# Reshaping a nanobody against a MobC relaxosome protein

The surface covered by this nanobody was almost entirely helical, a mixture of hydrophobic, polar and charged side chains. It belonged to a MobC family plasmid mobilization relaxosome protein from Bacteroidales, possibly just one domain of it. All structures and binding effects described here were computed, not measured.

Target sequence: MNPQTPREKNSKGGRPKKPENELRLYPVKVYFDEANHRKLMNRSRRTGQPLSTIVYELAINGYVREPFTKEEVSMLRSLSGMANNLNQLARQANTYGFQQMAIEVANVVRKVDDLLIKISEK

Starting nanobody: QVQLQESGGGLVQPGGSLRLSCAASGFTFSSHNMRWYRQAPGEEREFVAFITPGGGVTNYADSVKGRFTISRDNGKNTLYLQMNSLKPEDTAVYFCVARIGVIRSSWGQGTQVTVSS

Predicted complex (target, then binder):
């Protein structure tokens, strides 16, 4: 038997209503600090759901916030550098009277900047 | 320490006007793109307006074009949003925002604008 697999338990008083692959057989232990535990308790109280149900739903339907890899940081730094270079081009275009070009370049800078802002909020 | 402080929000009737201000400190304001975002209750933050460091180029969300004007005074380190012809759907908390590093942004705490009869 695989020792990493939790032991399956069957009740003699009833037959399972779910396929075996849908049973919640594998425990996971998580510790919370006091403030976050209180938040979970308050949610449990408001909804009437057990803590285990709330944690399960958040884990399955939520997302994990992952740190950026070194490669991702390098790409983000390059994008920021490109946005800065484009800002300089837009300023030069304004100086030389190429107003439509300056507008087009500044729109690209705005879109890159907004993407970087959105990413920094993760 | 970077700080952005919005002011000028309030209650106004439809068709009215408000002018928002954002005082900036702790960074070289004149070297940064600036923008306004807004967030209505239960909604995600939404882009409103953008302005380049020199103020020469601006951009707006379609929903506010022709009604809102972004401007800046680099001598006073202040960003502005003139809001005219206000509609109930403009009701939101308005934030001024700057990207001050590669993946670092600074947000003000926001100012409430409520457009209601």
């Amino acid at each position: 038997m695989n020792p990493q697999t939790p032991r399956e338990k069957n009740s003699k008083g009833g037959r399972p209503k779910k396929p075996e692959n849908e049973l919640r057989l594998y425990p996971v232990k998580v510790y919370f600090d006091e403030a976050n535990h209180r938040k979970l308790m308050n949610r449990s109280r408001r909804t009437g759901q057990p803590l285990s149900t709330i944690v399960y739903e958040l884990a399955i339907n939520g997302y994990v916030r992952e740190p950026f890899t070194k490669e991702e940081v390098s790409m983000l730094r390059s994008l920021s550098g490109m946005a800065n270079n484009l800002n300089q081009l837009a300023r030069q275009a304004n100086t030389y009277g190429f107003q439509q070009m300056a507008i087009e370049v500044a729109n690209v800078v705005r879109k890159v900047d907004d993407l970087l802002i959105k990413i920094s909020e993760k | 320490q970077v700080q952005l402080q919005e002011s000028g929000g309030g209650l106004v009737q439809p068709g009215g006007s408000l002018r928002l201000s954002c005082a900036a400190s702790g960074f070289t304001f004149s070297s940064h793109n600036m923008r306004w975002y807004r967030q209505a209750p239960g909604e995600e933050r939404e882009f409103v307006a953008f302005i380049t460091p020199g103020g020469g180029v601006t951009n707006y969300a379609d929903s506010v074009k022709g009604r809102f004007t972004i401007s800046r005074d680099n001598g006073k380190n202040t960003l502005y949003l003139q809001m005219n012809s206000l509609k109930p759907e403009d009701t939101a908390v308005y934030f001024c925002v700057a990207r001050i590093g590669v993946i670092r942004s600074s947000w003000g705490q926001g100012t409430q604008v409520t457009v209601s009869s």

Numbering runs sequentially along each chain rather than by an antibody scheme. A script chose the replacements, all in the binder, and each mutant was compared with its parent, the best design up to that point.

## 1. N59Y

Binder Asn59, in CDR2, hydrogen-bonded to target Asn107 and Arg110 and lay against the arginine. With tyrosine there, predicted binding was essentially unchanged, so the parent stayed. The ring rested on both target residues, perhaps making up in packing what was lost in hydrogen bonds.

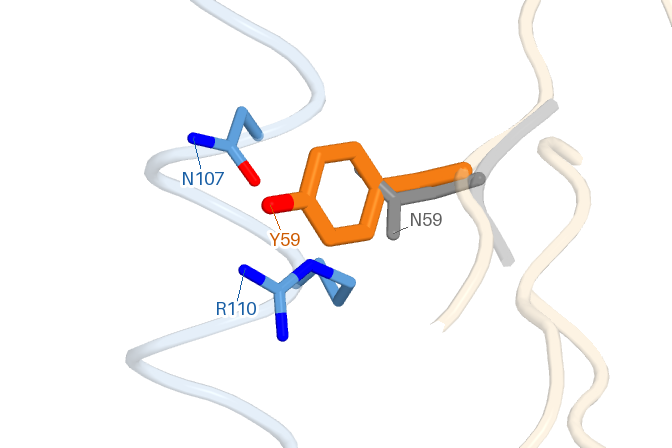
N59Y beside target Asn107 and Arg110, with the old side chain gray, the new one orange and target residues blue. Each close-up shows one of several predicted models, with close polar atoms joined by dashes; some don't hold up in repeat predictions, and the text doesn't count them.

## 2. G56P

Gly56, in CDR2, only grazed target Asn94. The proline mutant was predicted to bind far better and became the parent. Pro56 packed against Asn94, binder Val57 reached target Asn94 and Ala102, and binder Phe50 reached target Val109, although Asn59 gave up earlier contacts. Proline restricts the backbone and may have held the loop in a shape suited to this surface.

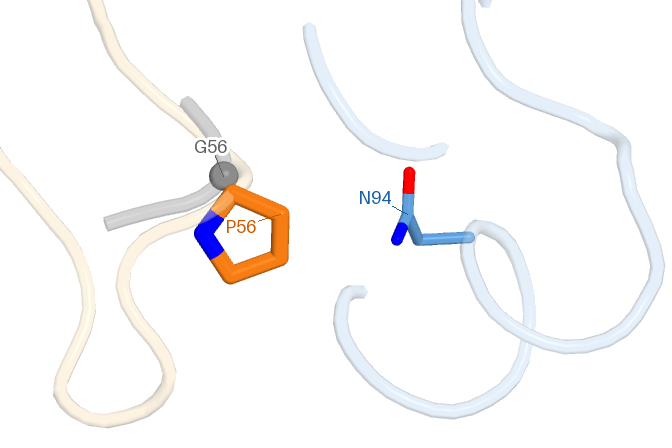
G56P beside target Asn94.

## 3. R35K + V102Q

Arg35, in CDR1, formed salt bridges with target Asp113 and Asp114 and lay against Ile117. Val102, in CDR3, rested on target Leu76, Arg77 and Ser80. This mutant was predicted to bind far worse, and no reliable complex emerged. Lysine has less reach than arginine, and glutamine made a nonpolar side chain polar, but their effects could not be separated.

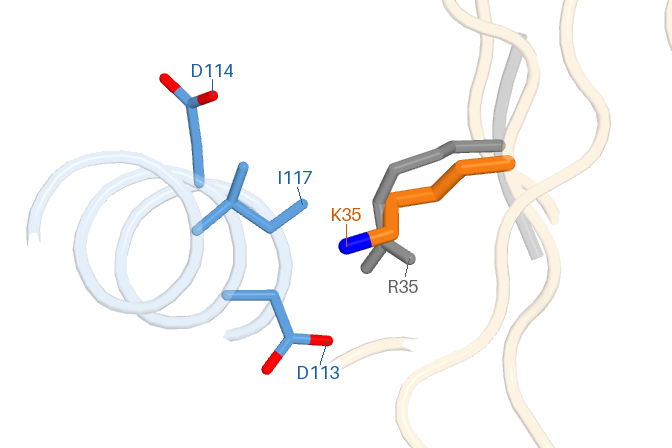
R35K beside target Asp113, Asp114 and Ile117.

## 4. F50E + N59M

In CDR2, Phe50 covered target Ala106, Val109 and Arg110, while Asn59 hydrogen-bonded to the target backbone at Ile103 and Asn107. Predicted binding was far worse, with no dependable placement of the binder. A carboxylate may have suited the partly hydrophobic patch poorly despite the nearby arginine, though methionine could also have contributed.

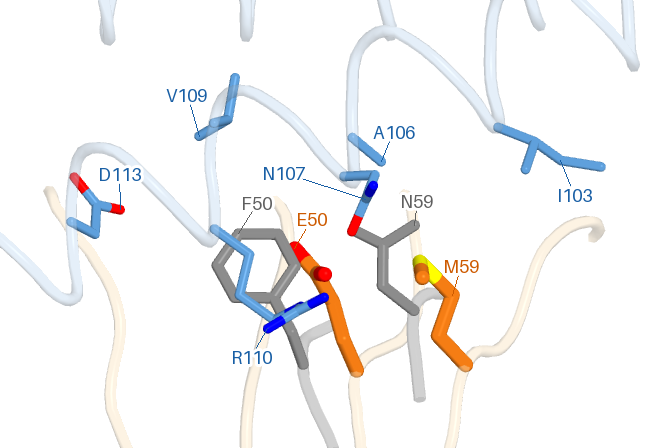
F50E + N59M near target Ile103, Ala106, Asn107, Val109, Arg110 and Asp113.

## 5. R35I

This replacement put isoleucine where Arg35 had paired with target Asp113 and Asp114. The mutant was predicted to bind worse. Ile35 scarcely reached target Asp113 and Ile117, and the salt bridges were gone, suggesting that the site called for length and positive charge.

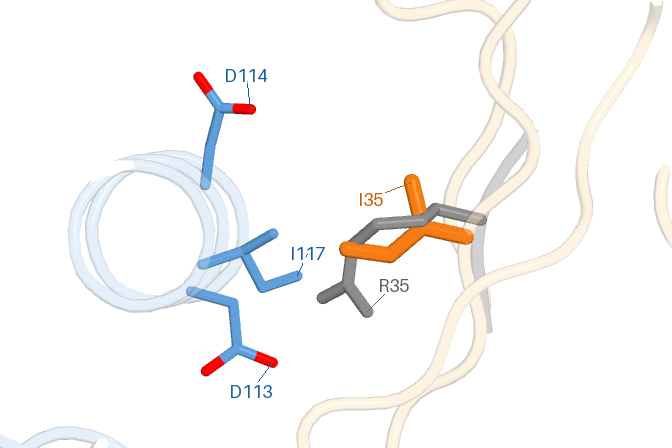
R35I beside target Asp113, Asp114 and Ile117.

## 6. R35K + I103D

Lysine again replaced the arginine facing the target aspartates, and aspartate replaced binder Ile103, which sat in CDR3 against target Phe68, Leu76 and Ser120. The pair was predicted to bind far worse and yielded no trustworthy structure. Placing a charge against hydrophobic residues was plausibly costly, but the lysine's share remained unknown.

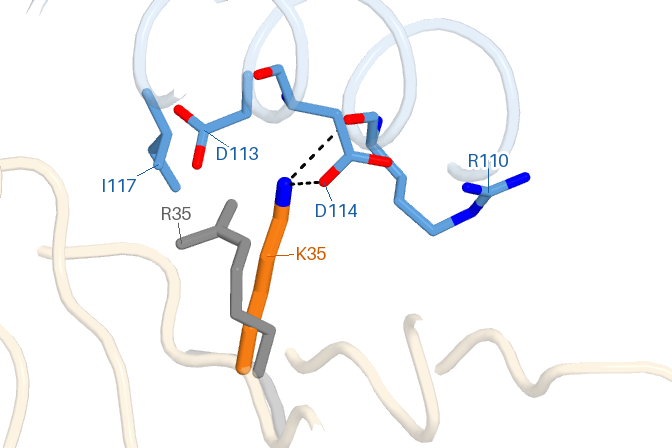
R35K beside target Arg110, Asp113, Asp114 and Ile117.

## 7. S105A

Ser105, in CDR3, touched target Ile117 and hydrogen-bonded to Ser120. Alanine made predicted binding far worse and left the binder's position uncertain. The missing hydroxyl may have mattered, although the contacts alone did not explain so large an effect.

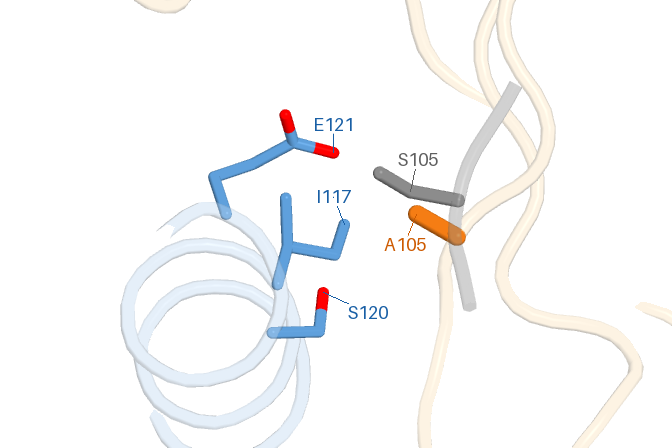
S105A beside target Ile117, Ser120 and Glu121.

## 8. F50S

Serine replaced the Phe50 ring that lay across target Ala106, Val109 and Arg110. This mutant was predicted to bind far worse, without a convincing binding mode. A small polar side chain probably left the patch uncovered.

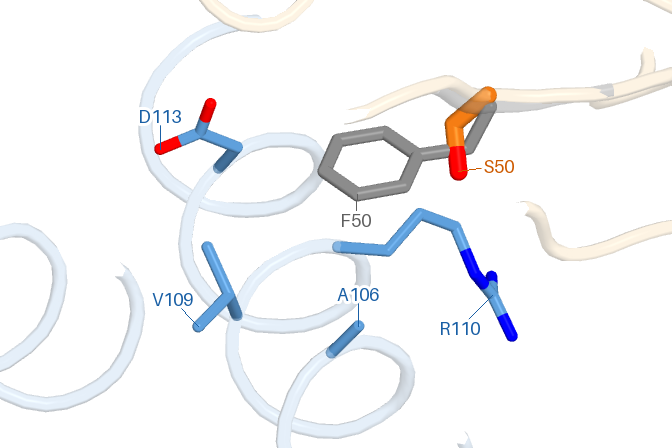
F50S laid onto the parent's pose, beside target Ala106, Val109, Arg110 and Asp113.

## 9. T52Y

Thr52, in CDR2, made only glancing contact with target Asn87 and Ala106. With tyrosine, the nanobody was predicted to bind far worse and could not be placed reliably. The space beside these residues may have been too narrow for a ring.

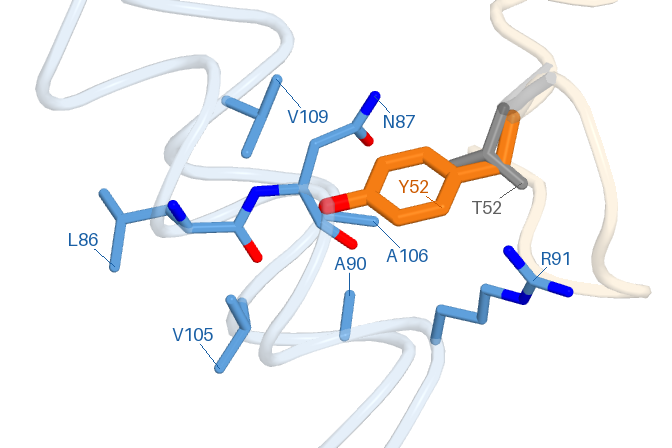
T52Y laid onto the parent's pose, near target Asn87, Ala90, Ala106 and Val109.

## 10. V102H

Histidine took the place of binder Val102 against target Leu76, Arg77 and Ser80. Far worse binding was predicted, and the complex was poorly defined. Like the earlier glutamine, histidine is larger and more polar than valine, so the site may have preferred a compact hydrophobic group.

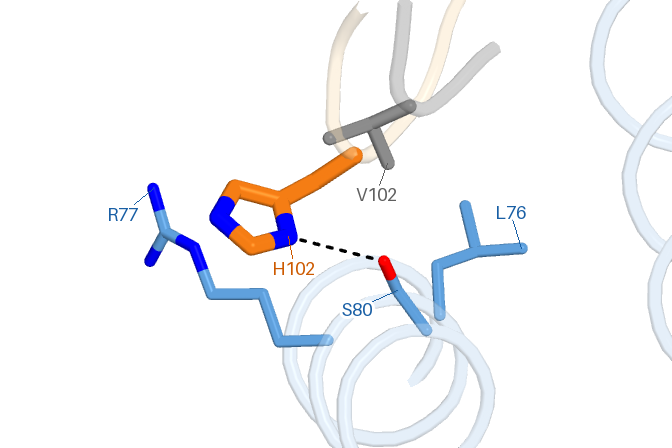
V102H beside target Leu76, Arg77 and Ser80.

## 11. N59L

Leucine replaced Asn59, which touched target Asn107 and hydrogen-bonded to the neighboring backbone. The mutant was predicted to bind better and became the parent. Leu59 packed against target Ala106, Asn107 and Arg110. This broader nonpolar contact apparently outweighed the lost hydrogen bonds and losses elsewhere, including the salt bridge from binder Arg35 to target Asp114.

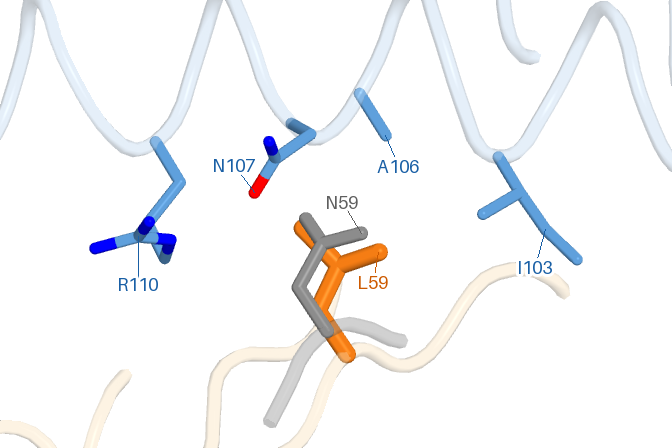
N59L beside target Ile103, Ala106, Asn107 and Arg110.

## 12. L59Y + I103L

Binder Leu59 lay on target Ala106, Asn107 and Arg110, and binder Ile103 on target Phe68 and Leu76. Together the replacements were predicted to bind better, and both were carried forward. Tyr59 packed against target Ile103 and Asn107 and hydrogen-bonded to the latter, while Leu103 added target Ile119 and Ser120 to its contacts. Binder Phe50 gained packing on target Ala106 and Val109, but Ser105 lost its hydrogen bond. A closer fit at either site could explain the gain. Tyr59 had been neutral in mutant 1, but on a different parent, so neither replacement could take sole credit.

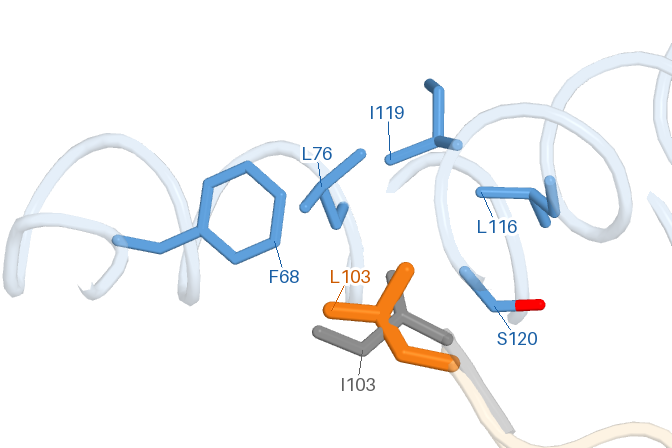
I103L beside target Phe68, Leu76, Leu116, Ile119 and Ser120.

## 13. N33Y + V57I

Asn33, in CDR1, hydrogen-bonded to target Asn87 and Asp113. Val57, in CDR2, nestled against target Asn94, Ala102 and Ile103. The double mutant was predicted to bind far worse and gave no credible complex. Both side chains had grown, so crowding at either site was possible.

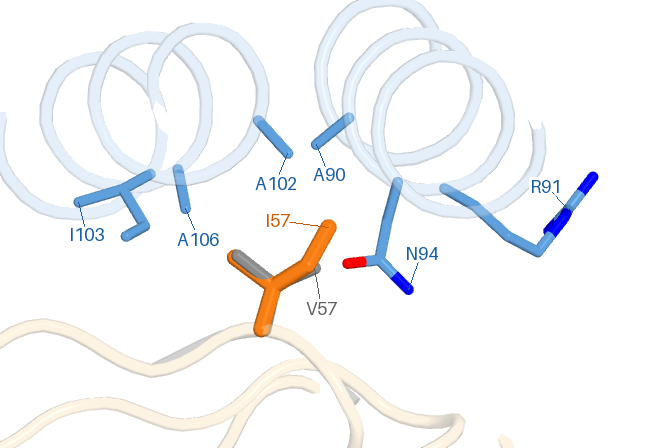
V57I laid onto the parent's pose, near target Ala90, Asn94, Ala102 and Ile103.

## 14. V57I

Alone, this replacement added one carbon to the valine touching target Asn94, Ala102 and Ile103. The mutant was predicted to bind worse. Ile57 gained target Ala90 but lost Ile103, suggesting that the longer side chain sat differently in a site better matched to valine.

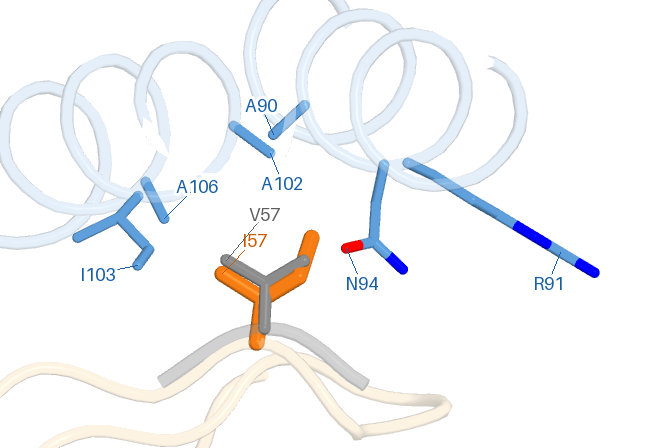
V57I beside target Ala90, Asn94, Ala102 and Ile103.

## 15. N33Y

Here only Asn33, the hydrogen-bonding partner of target Asn87 and Asp113, was replaced. Predicted binding was far worse, enough to account for mutant 13. Tyr33 hydrogen-bonded to target Asn84 and the Ala83 backbone and packed against Asn87, Val109 and Asp113. However, the original hydrogen bonds vanished, and binder Tyr37 and Trp107 lost packing on target Asp114 and Ile117, respectively. The ring may have pushed the surrounding interface out of place.

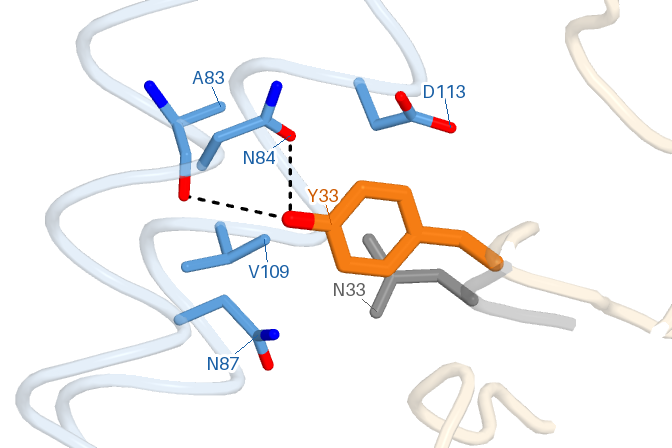
N33Y beside target Ala83, Asn84, Asn87, Val109 and Asp113.

## 16. F50L + L103F

Binder Phe50 covered target Ala106, Val109 and Arg110, and binder Leu103 met target Phe68, Leu76, Ile119 and Ser120. This mutant was predicted to bind worse. Leu50 kept only Arg110, while Phe103 exchanged Ile119 and Ser120 for target Val73. Both positions remained hydrophobic, so shape was the likely problem, at one site or both.

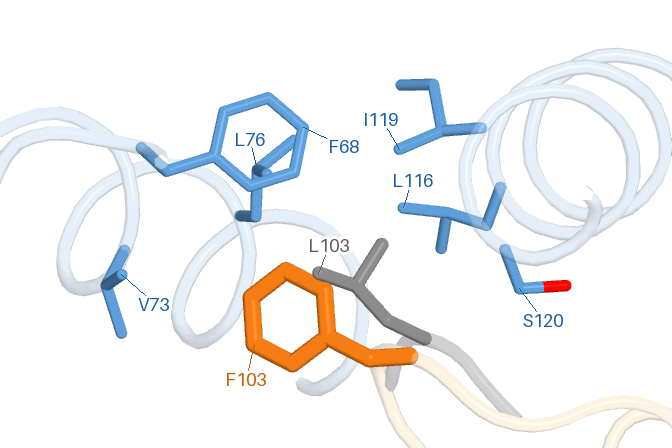
L103F beside target Phe68, Val73, Leu76, Ile119 and Ser120.

## 17. F50R

Arginine replaced Phe50 over target Ala106, Val109 and Arg110. The mutant was predicted to bind far worse, with no well-supported arrangement of the chains. Losing the ring probably sacrificed packing, and the new charge may have repelled target Arg110.

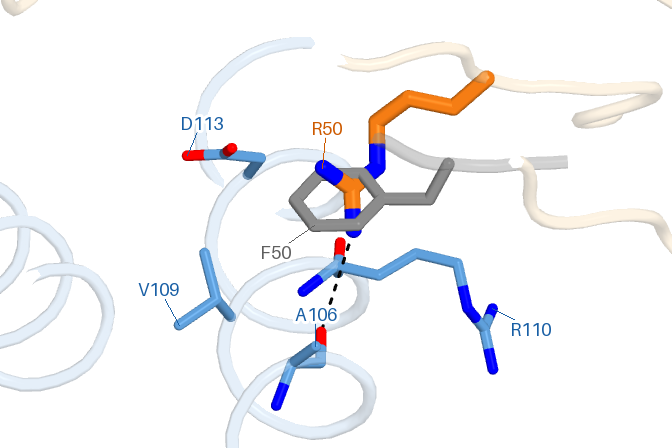
F50R beside target Ala106, Val109, Arg110 and Asp113.

## The resulting design

The best design was mutant 12, which differed from the start by G56P + N59Y + I103L. It was predicted to bind far better than the starting nanobody, with moderate confidence in the modelled interface.

Final nanobody: QVQLQESGGGLVQPGGSLRLSCAASGFTFSSHNMRWYRQAPGEEREFVAFITPGGPVTYYADSVKGRFTISRDNGKNTLYLQMNSLKPEDTAVYFCVARIGVLRSSWGQGTQVTVSS

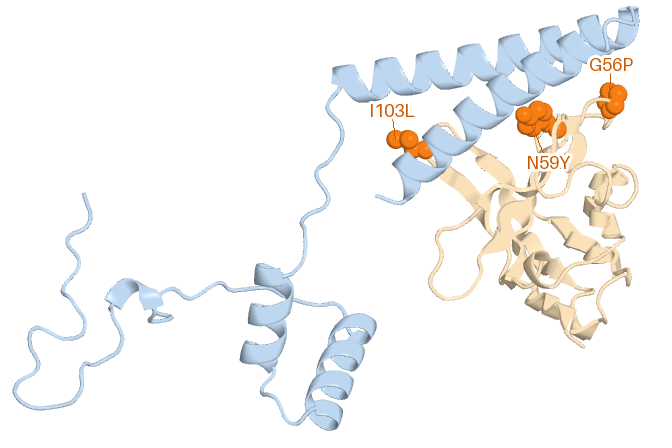
The final complex, with the target pale blue, the binder pale orange and side chains that differ from the start as orange spheres.

## What the target wanted from a binder

Around target Asp113, the predictions favored a long cation at binder position 35 and a small hydrogen-bonding residue at 33. Binder Arg99 also paired with Asp113, and framework residues Tyr37, Arg45, Phe47 and Trp107 made further contacts, but none of these was varied.

In CDR2, they favored proline at 56, phenylalanine at 50 over target Ala106, Val109 and Arg110, and valine at 57. Position 59 accepted leucine or tyrosine against target Asn107. In CDR3, they favored valine at 102, an aliphatic residue at 103 against target Phe68 and Leu76, and serine at 105, although its hydrogen bond was absent from the final model.

The predictions argued against charged or small polar residues at 50, extra bulk at 33, 52 and 57, larger polar residues at 102, and loss of the charge at 35.